The starting design was an antibody Fv modelled against a bacterial DNA polymerase beta-like protein region, with loops from both chains resting across the target's helices and strands.

Target sequence: MDKNTVITAIIFFEKCLTDKGINISKIILFGSYANGTPDNESDVDLVIVSNDFDGKNIFERATLTKEAEILTIKKYLIPLDIITFSDKEFESQSINGEIIYDKTKKAA

Starting design: VH: EVQLVESGGGLVKPGGSLKLSCAASGFNLGFYYMSWVRQTPEKRLELVAHIDGLDGGTYYPDTVKGRFTISRDNAKNTLYLQMSSLKSEDTAMYYCTRLHSSSLGAQYWGQGTTLTVSS VL: DIVMTQSHKFMSTSVGDRVSITCKASQDVDNYRAWYQQRPGQSPKLLIYSDDLRYTGVPDRFTGSGSGTDFTFTISSVQAEDLAVYYCQQSFEYSLTFGGGTKLEIK

This is the structural model for those sequences.
């Protein structure tokens, strides 16, 4: 899977989340696709940042992201592996990755 | 590569205690839901506990609640299961698992460690 | 807790056959359903998640389907290496309960 196809799928994923009313702050690609070292077994590793996750456990967050994930996997045939953070949780983390979407910084 | 390696199993008398460990590598344990799943001699699979790696929230089924404690040490990237008041029905192979964030299926499993509770 | 019932503990089949393993949930679990394979001497491994999605590296011959409370796991052309116990699981609620398992025997 080339990186341009992966980026296209992530953009579709963001739209699916937004269509469900989830206010996305950032989407970050990390892992092998961000490092340029993917193999045939590589997942697409994503961090999803949103204040809509604040105060929610993993089961509650799964209800917010699951439909968008399924739609994206079926359309692009890519394996997704998602980590979710609130904005505050993300500020305390050090994630090495490529920002694919940033609501606060649209100019790229 | 994601790896989970359980250790600490053994033979214990009823009423005894034992602590299991699961060394995680290839990922940050603090970002994921982790669980202990056991397999009985009859080959049934049962959730024993799960923990949210980020906020530390836990869940226990009634069969072990009050007797077992799941915990983690994010600095050591290690998951634990402290077991006390052990019963013969706790005899099983114990697996450490990492849950898939959106489906909540057990994405990765260790090789397991065996607990035998016998007089 | 949500009870997951696999009505057949054993099933016998031949290489090349189509086989279906069923699971019934005690209530609607939406698409929070998974199927696992455990080969002899190995740990369980995830095959199907979210009802019908194949996990990474799982062959096309393995499919999941179902609706409401009734779910089916199908192997379209059984191979010798498919000798295993197959488990269903719900992840709709915190209990994460498993079915009792179905052992597939290959003649």
């Amino acid at each position: 899977m080339d990186k341009n196809t992966v980026i296209t799928a992530i953009i579709f994923f963001e739209k699916c989340l937004t269509d469900k009313g989830i206010n996305i702050s950032k989407i970050i690609l990390f892992g092998s696709y961000a490092n340029g070292t993917p193999d045939n077994e590589s997942d697409v590793d994503l961090v999803i940042v949103s204040n809509d996750f604040d105060g929610k456990n993993i089961f509650e967050r799964a209800t917010l992201t699951k439909e968008a994930e399924i739609l994206t996997i079926k359309k692009y045939l890519i394996p997704l592996d998602i980590i979710t953070f609130s904005d505050k949780e993300f500020e305390s983390q050090s994630i090495n990755g490529e920002i694919i979407y940033d609501k606060t910084k649209k100019a790229a | 590569e994601v790896q989970l390696v359980e250790s600490g199993g053994g033979l214990v008398k009823p009423g005894g205690s034992l602590k299991l460990s699961c060394a995680a590598s290839g990922f940050n344990l603090g970002f994921y839901y982790m669980s202990w799943v056991r397999q009985t001699p009859e080959k049934r699979l049962e959730l024993v506990a799960h923990i949210d790696g980020l906020d530390g929230g836990t869940y226990y089924p009634d069969t072990v609640k009050g007797r077992f404690t799941i915990s983690r040490d994010n600095a050591k990237n290690t998951l634990y299961l402290q077991m006390s008041s052990l019963k013969s029905e706790d005899t099983a192979m114990y697996y450490c698992t990492r849950l898939h964030s959106s489906s909540l299926g057990a994405q990765y499993w260790g090789q397991g460690t065996t607990l035998t509770v016998s007089s | 807790d949500i009870v997951m019932t696999q009505s057949h503990k054993f099933m016998s089949t031949s290489v090349g056959d189509r086989v279906s393993i069923t699971c019934k949930a005690s209530q609607d679990v939406d698409n929070y359903r998974a199927w696992y394979q455990q080969r002899p001497g190995q740990s369980p491994k995830l095959l199907i998640y979210s009802d019908d999605l194949r996990y990474t590296g799982v062959p096309d011959r393995f499919t999941g389907s179902g609706s409401g409370t009734d779910f089916t796991f199908t192997i379209s052309s059984v191979q010798a290496e498919d000798l295993a116990v197959y488990y269903c699981q719900q992840s709709f609620e915190y209990s994460l309960t498993f079915g009792g398992g179905t052992k597939l025997e290959i003649k």

Heavy- and light-chain residues carry the prefixes H: and L:, target residues carry none, and numbering is sequential along each chain. All structures and binding outcomes here were predicted by computation, and none was measured.

H:Phe31 lay against a largely hydrophobic patch of Ile83, Phe85, Gln93 and Ile95. In CDR-H3, H:Arg98 formed a salt bridge with Asp81, H:His100 and H:Ser101 hydrogen-bonded to the strand backbone at Leu80 and Ile82, and H:Ser102 bonded to Glu69. Both chains gathered around helical Phe59, and the light chain continued along Lys66, Ile70 and Lys74.

Round 1 tried H:Arg98→Asp + L:Tyr94→Asp, and the modelled interface deteriorated sharply. The variant could not be placed on the target with confidence. H:Arg98 had paired with Asp81, so an aspartate there would plausibly be repelled. In CDR-L3, the other aspartate replaced a ring that had covered Phe59 and bonded to Asn57. Either could have contributed, and the starting sequence remained the working design.

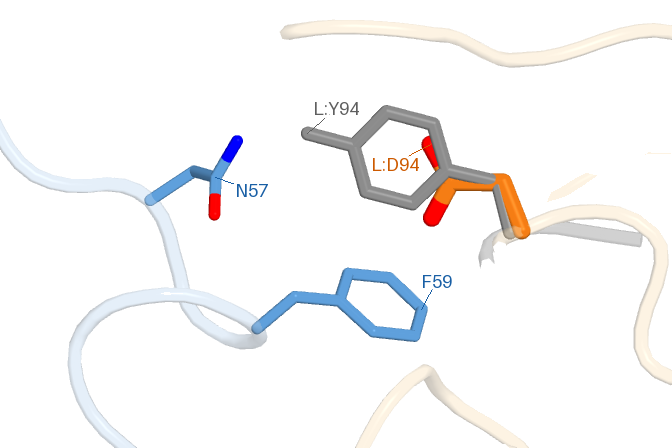
L:Tyr94→Asp near Asn57 and Phe59, with the variant overlaid on the earlier pose, the old side chain gray, the new one orange and target residues blue. The close-ups each come from a single predicted structure, whose polar contacts are dashed; the discussion ignores those that don't recur across predictions.

In round 2, H:Asp52→Glu + L:Tyr32→Trp was predicted to be beneficial. The longer glutamate in CDR-H2 rested against Ile58, which aspartate had only grazed. In CDR-L1, tyrosine had lain against Lys66, while tryptophan also covered Ala62 and Thr63. The added packing may have outweighed losses elsewhere, including the salt bridge from L:Asp52 to Lys74. Both mutations entered the working design.

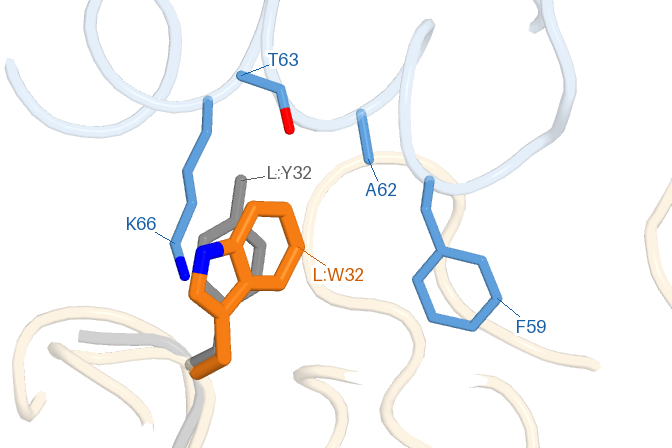
L:Tyr32→Trp with Phe59, Ala62, Thr63 and Lys66.

Round 3 introduced H:Phe31→Trp + L:Asp51→Leu, and the modelled interface improved. The CDR-H1 tryptophan kept the packing on Ile83, Phe85 and Ile95 and added a hydrogen bond to Gln93, something a phenyl ring cannot donate. In CDR-L2, leucine gave up the aspartate's contact with Ile70 and its salt bridge to Lys74, with no consistent replacement in this model. The contacts therefore pointed to tryptophan, though it was not tested alone. Both were carried forward.

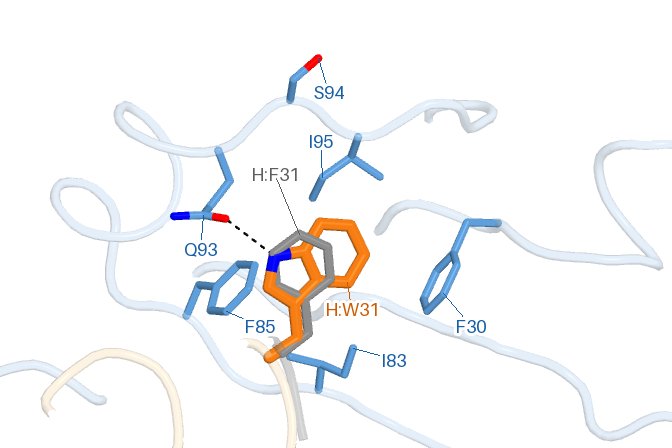
H:Phe31→Trp among Phe30, Ile83, Phe85, Gln93, Ser94 and Ile95.

The round 4 pair, H:Trp31→Tyr + H:Leu54→Ile, was predicted to be deleterious. Tyrosine occupied the same patch but did not hydrogen-bond to Gln93. Isoleucine in CDR-H2 preserved the leucine's contacts with Phe85, Glu89 and Gln93, making the loss of tryptophan the likelier cause. Neither was kept.

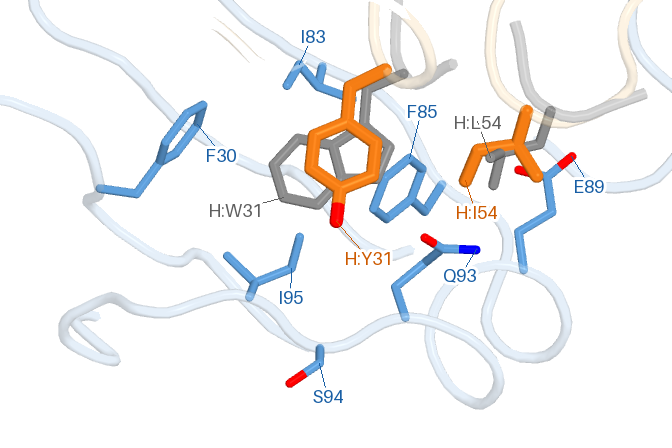
H:Trp31→Tyr + H:Leu54→Ile with Ile83, Phe85, Glu89, Gln93 and Ile95.

Round 5 tested H:His100→Arg + L:Tyr94→Pro, which was predicted to be neutral. Arginine turned the histidine's hydrogen bond with Glu69 into a salt bridge and still reached the Leu80 backbone, but H:Ser102 lost its own bond to Glu69. Proline retained the tyrosine's contact with Phe59 while losing Ile58. Gains and losses may have balanced, and the working design stood.

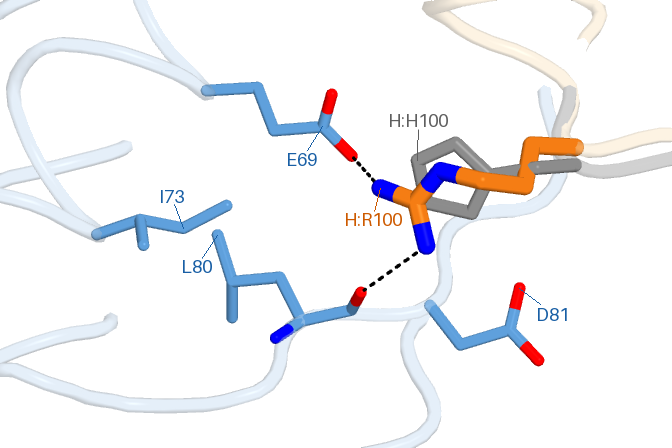
H:His100→Arg beside Glu69, Ile73, Leu80 and Asp81.

With H:His100→Arg + H:Ser101→Asn + L:Tyr94→Pro in round 6, the modelled interface was again essentially unchanged. Arginine and proline behaved as before. Asparagine lost the serine's bond to the Ile82 backbone and only brushed nearby residues. As the sole difference from round 5, it appeared to matter little in this background. The variant was set aside.

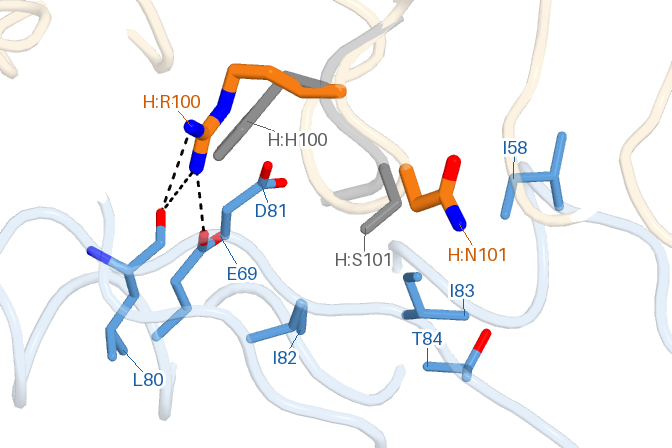
H:Ser101→Asn + H:His100→Arg with Ile58, Glu69 and the stretch from Leu80 to Thr84.

In round 7, H:Leu54→Ile + H:His100→Arg was predicted to be neutral. Isoleucine matched the leucine's packing, and arginine again gained a salt bridge to Glu69 as H:Ser102 lost its bond there. Neither was adopted, but the apparent tolerance of isoleucine strengthened the case that tyrosine had caused the round 4 decline.

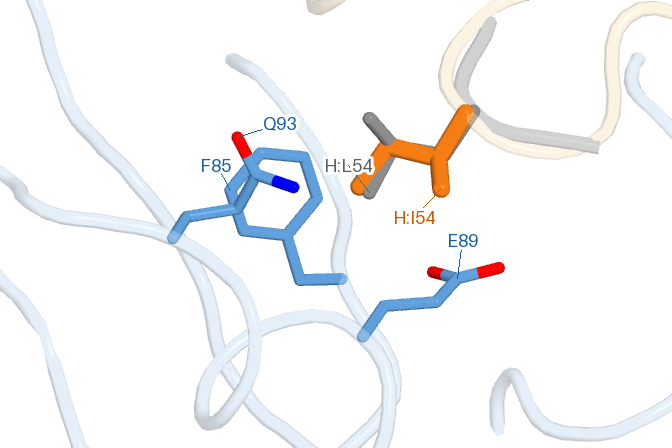
H:Leu54→Ile against Phe85, Glu89 and Gln93.

Round 8 made H:Ser101→Leu + H:Ser102→Tyr, and the modelled interface deteriorated severely. No reliable binding arrangement emerged. These CDR-H3 serines had sat between strand and helix, one bonding to the Ile82 backbone and the other bonding to Glu69 while touching Ile82. Larger, more hydrophobic side chains probably fitted this polar space poorly, though their separate effects were unknown. Both serines stayed.

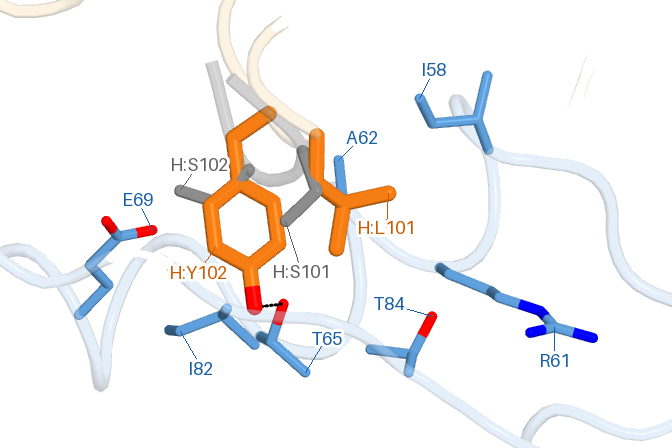
H:Ser101→Leu + H:Ser102→Tyr with Ile58, Ala62, Thr65, Glu69 and Ile82.

Round 9 combined H:Tyr33→Leu + H:Gly53→Pro + H:Ser101→Asn, and the modelled interface improved. Leucine in CDR-H1 kept the tyrosine's contact with Ile58, and proline in CDR-H2 reached Ile58 where glycine had made no lasting contact. Asparagine also leaned on Ile58, this time preserving the Ile82 backbone bond. H:Glu52 gained a bond to the Ile58 backbone, while H:His50, H:Leu104 and L:Tyr94 lost touch with that residue. A better fit around Ile58, perhaps with a loop stiffened by proline, could explain the gain. All three joined the working design, with no individual credit possible.

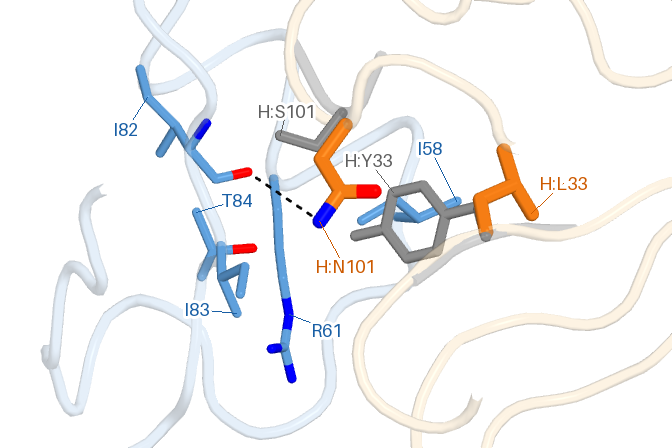
H:Ser101→Asn + H:Tyr33→Leu with Ile58, Arg61, Ile82, Ile83 and Thr84.

For round 10, H:Leu54→Ile + H:Ser102→Thr + L:Tyr94→Pro was predicted to be neutral. Isoleucine again stood in for leucine, and threonine, which keeps a hydroxyl, reproduced the serine's contacts with Glu69 and Ile82. Proline lost the tyrosine's hydrogen bond and packing with Asn57 but stayed on Phe59, suggesting that Asn57 was a dispensable partner. Nothing was carried forward.

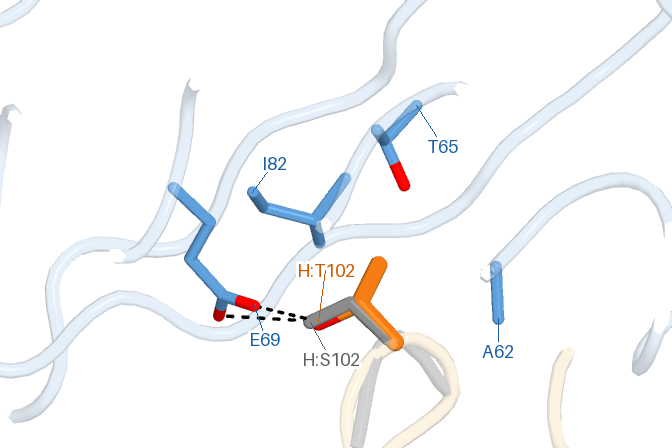
H:Ser102→Thr beside Ala62, Thr65, Glu69 and Ile82.

H:Leu99→Ser + H:Ser102→Thr, in round 11, left the modelled interface about the same. Neither leucine nor serine at H:99 in CDR-H3 engaged the target consistently. Threonine kept the serine's contacts and added packing on Glu69, so this site seemed to have room for a methyl group. The working design was retained.

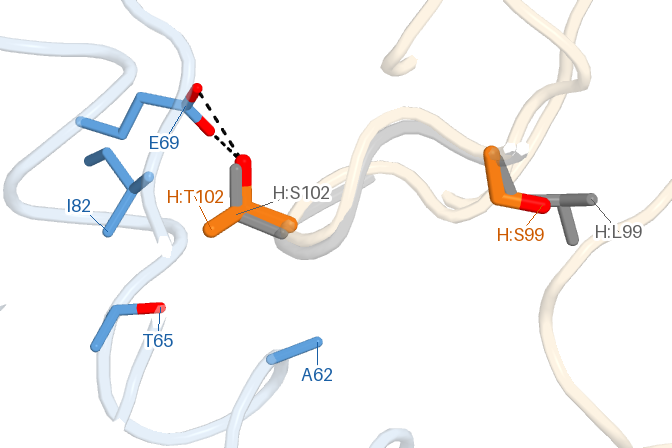
H:Leu99→Ser + H:Ser102→Thr with Ala62, Thr65, Glu69 and Ile82.

In round 12, H:Trp31→Phe + H:Arg98→Asn was predicted to be deleterious. Phenylalanine still covered the hydrophobic patch but lacked the Gln93 hydrogen bond. The shorter, uncharged asparagine lost the Asp81 salt bridge, and a new bond from H:Tyr32 to Asp81 apparently did not compensate. Either loss could have mattered, and both mutations were dropped.

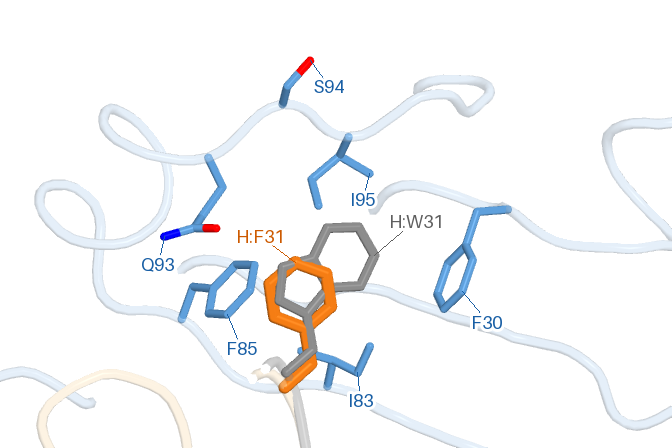
H:Trp31→Phe among Phe30, Ile83, Phe85, Gln93, Ser94 and Ile95.

Round 13 applied the reversions H:Trp31→Phe + L:Trp32→Tyr + L:Leu51→Asp, and the modelled interface deteriorated. The Gln93 hydrogen bond disappeared, as did the packing on Ala62 and Thr63. Aspartate touched Ile70, as leucine by then did, and restored the Lys74 salt bridge. That charge pair seemed to be worth less than the two tryptophans together, so the working design was kept.

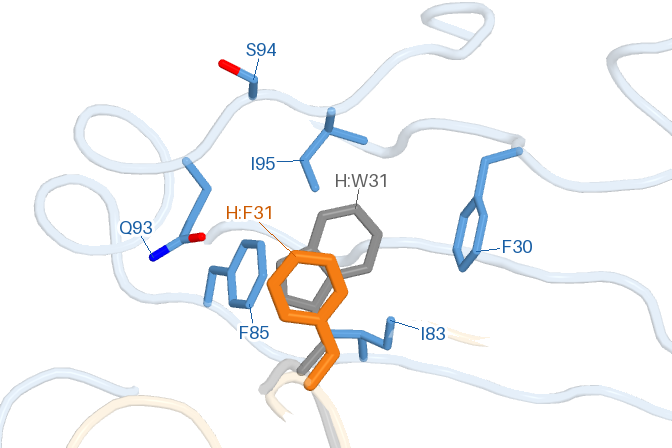
H:Trp31→Phe with Ile83, Phe85, Gln93 and Ile95.

The round 14 set, H:Glu52→Leu + L:Asn31→Asp + L:Tyr55→Arg, was predicted to be deleterious. Glutamate had lain against Asn57 and Ile58 and bonded to the Ile58 backbone, whereas leucine, whose side chain cannot hydrogen-bond, scarcely reached Ile58. In CDR-L1, aspartate exchanged hydrogen bonds with Lys66 for a salt bridge. In CDR-L2, arginine lost the tyrosine's marginal contact with Asp43. H:Asn101 also lost its Ile82 bond. The glutamate looked like the main loss, though this was not isolated, and none was adopted.

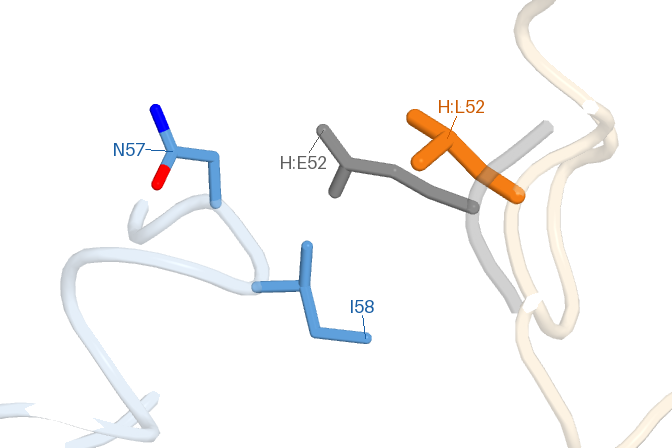
H:Glu52→Leu beside Asn57 and Ile58.

Round 15 returned to H:Leu54→Ile + H:His100→Arg on the updated working design, and the pair was once more predicted to be neutral. Isoleucine held the same contacts. Arginine kept the Leu80 bond and gained the Glu69 salt bridge, possibly offset by the loss of the histidine's packing on Asp81 and the bond from H:Asn101 to Ile82. The pair was left out.

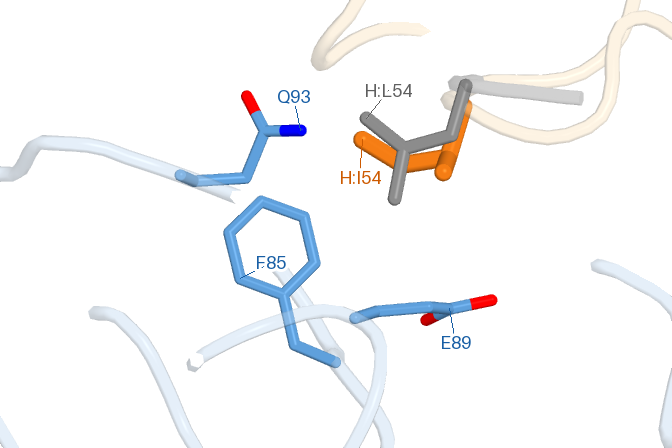
H:Leu54→Ile with Phe85, Glu89 and Gln93.

With H:Leu54→Ala + H:Leu104→Val in round 16, the modelled interface deteriorated. Alanine touched only Glu89, losing Phe85 and Gln93. Valine in CDR-H3 stayed on Phe59 but fell short of Ala62. Both shorter side chains probably left hydrophobic surface uncovered, and the leucines were retained.

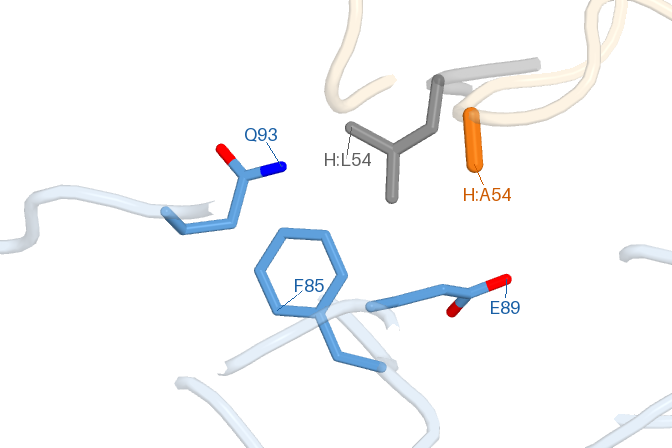
H:Leu54→Ala beside Phe85, Glu89 and Gln93.

Round 17 tested H:Leu104→Ile + L:Asn31→Asp + L:Tyr94→Asn, which was predicted to be neutral. Isoleucine, like leucine, reached both Phe59 and Ala62. Aspartate again paired with Lys66, and asparagine kept the tyrosine's contact with Phe59 while losing Asn57. H:Asn101 lost its Ile82 bond here too, so neither that loss nor L:Asp31 readily explained round 14. The working design did not change.

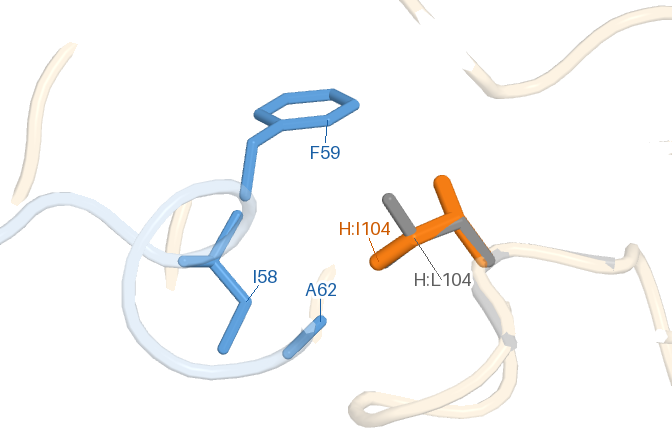
H:Leu104→Ile with Ile58, Phe59 and Ala62.

The best design overall came from round 9, with a confidently modelled interface predicted to be much better than the starting one. It carried H:Phe31→Trp + H:Tyr33→Leu + H:Asp52→Glu + H:Gly53→Pro + H:Ser101→Asn + L:Tyr32→Trp + L:Asp51→Leu.

Final design: VH: EVQLVESGGGLVKPGGSLKLSCAASGFNLGWYLMSWVRQTPEKRLELVAHIEPLDGGTYYPDTVKGRFTISRDNAKNTLYLQMSSLKSEDTAMYYCTRLHNSSLGAQYWGQGTTLTVSS VL: DIVMTQSHKFMSTSVGDRVSITCKASQDVDNWRAWYQQRPGQSPKLLIYSLDLRYTGVPDRFTGSGSGTDFTFTISSVQAEDLAVYYCQQSFEYSLTFGGGTKLEIK

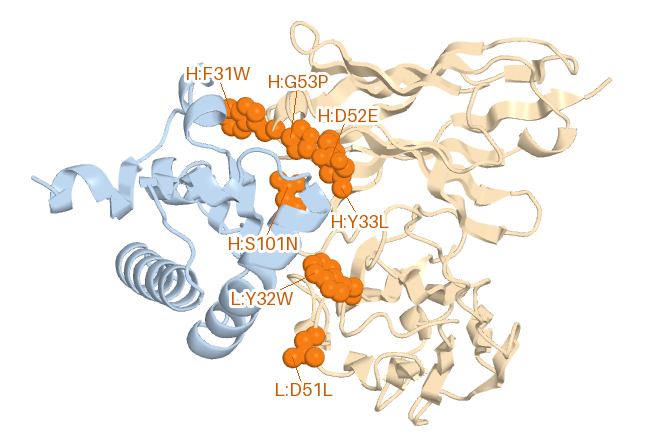
The whole final complex, with the target pale blue, the binder pale orange and side chains that differ from the start shown as orange spheres.

The predictions favored well-covered hydrophobic surfaces edged with specific polar bonds, although every mutation was tested in combination. Tryptophan suited H:31, covering Ile83, Phe85 and Ile95 while bonding to Gln93, and L:32, spanning Ala62, Thr63 and Lys66. Around Ile58, the favored set was H:Leu33, H:Glu52 and H:Pro53. Leucine or isoleucine served at H:54 against Phe85 and at H:104 against Phe59 and Ala62. In CDR-H3, the models favored arginine at H:98 for Asp81, histidine or arginine at H:100 for Glu69 and the Leu80 backbone, and small polar residues along Ile82: asparagine or serine at H:101, serine or threonine at H:102.

Added salt bridges to Lys66, Glu69 or Lys74 brought no evident predicted gain, while L:94 tolerated proline or asparagine over Phe59. The predictions argued against smaller rings in place of the tryptophans, leucine at H:52 and shortening the side chains at H:54 and H:104. They argued most strongly against the paired aspartates at H:98 and L:94, and against bulky hydrophobic residues at H:101 and H:102 together.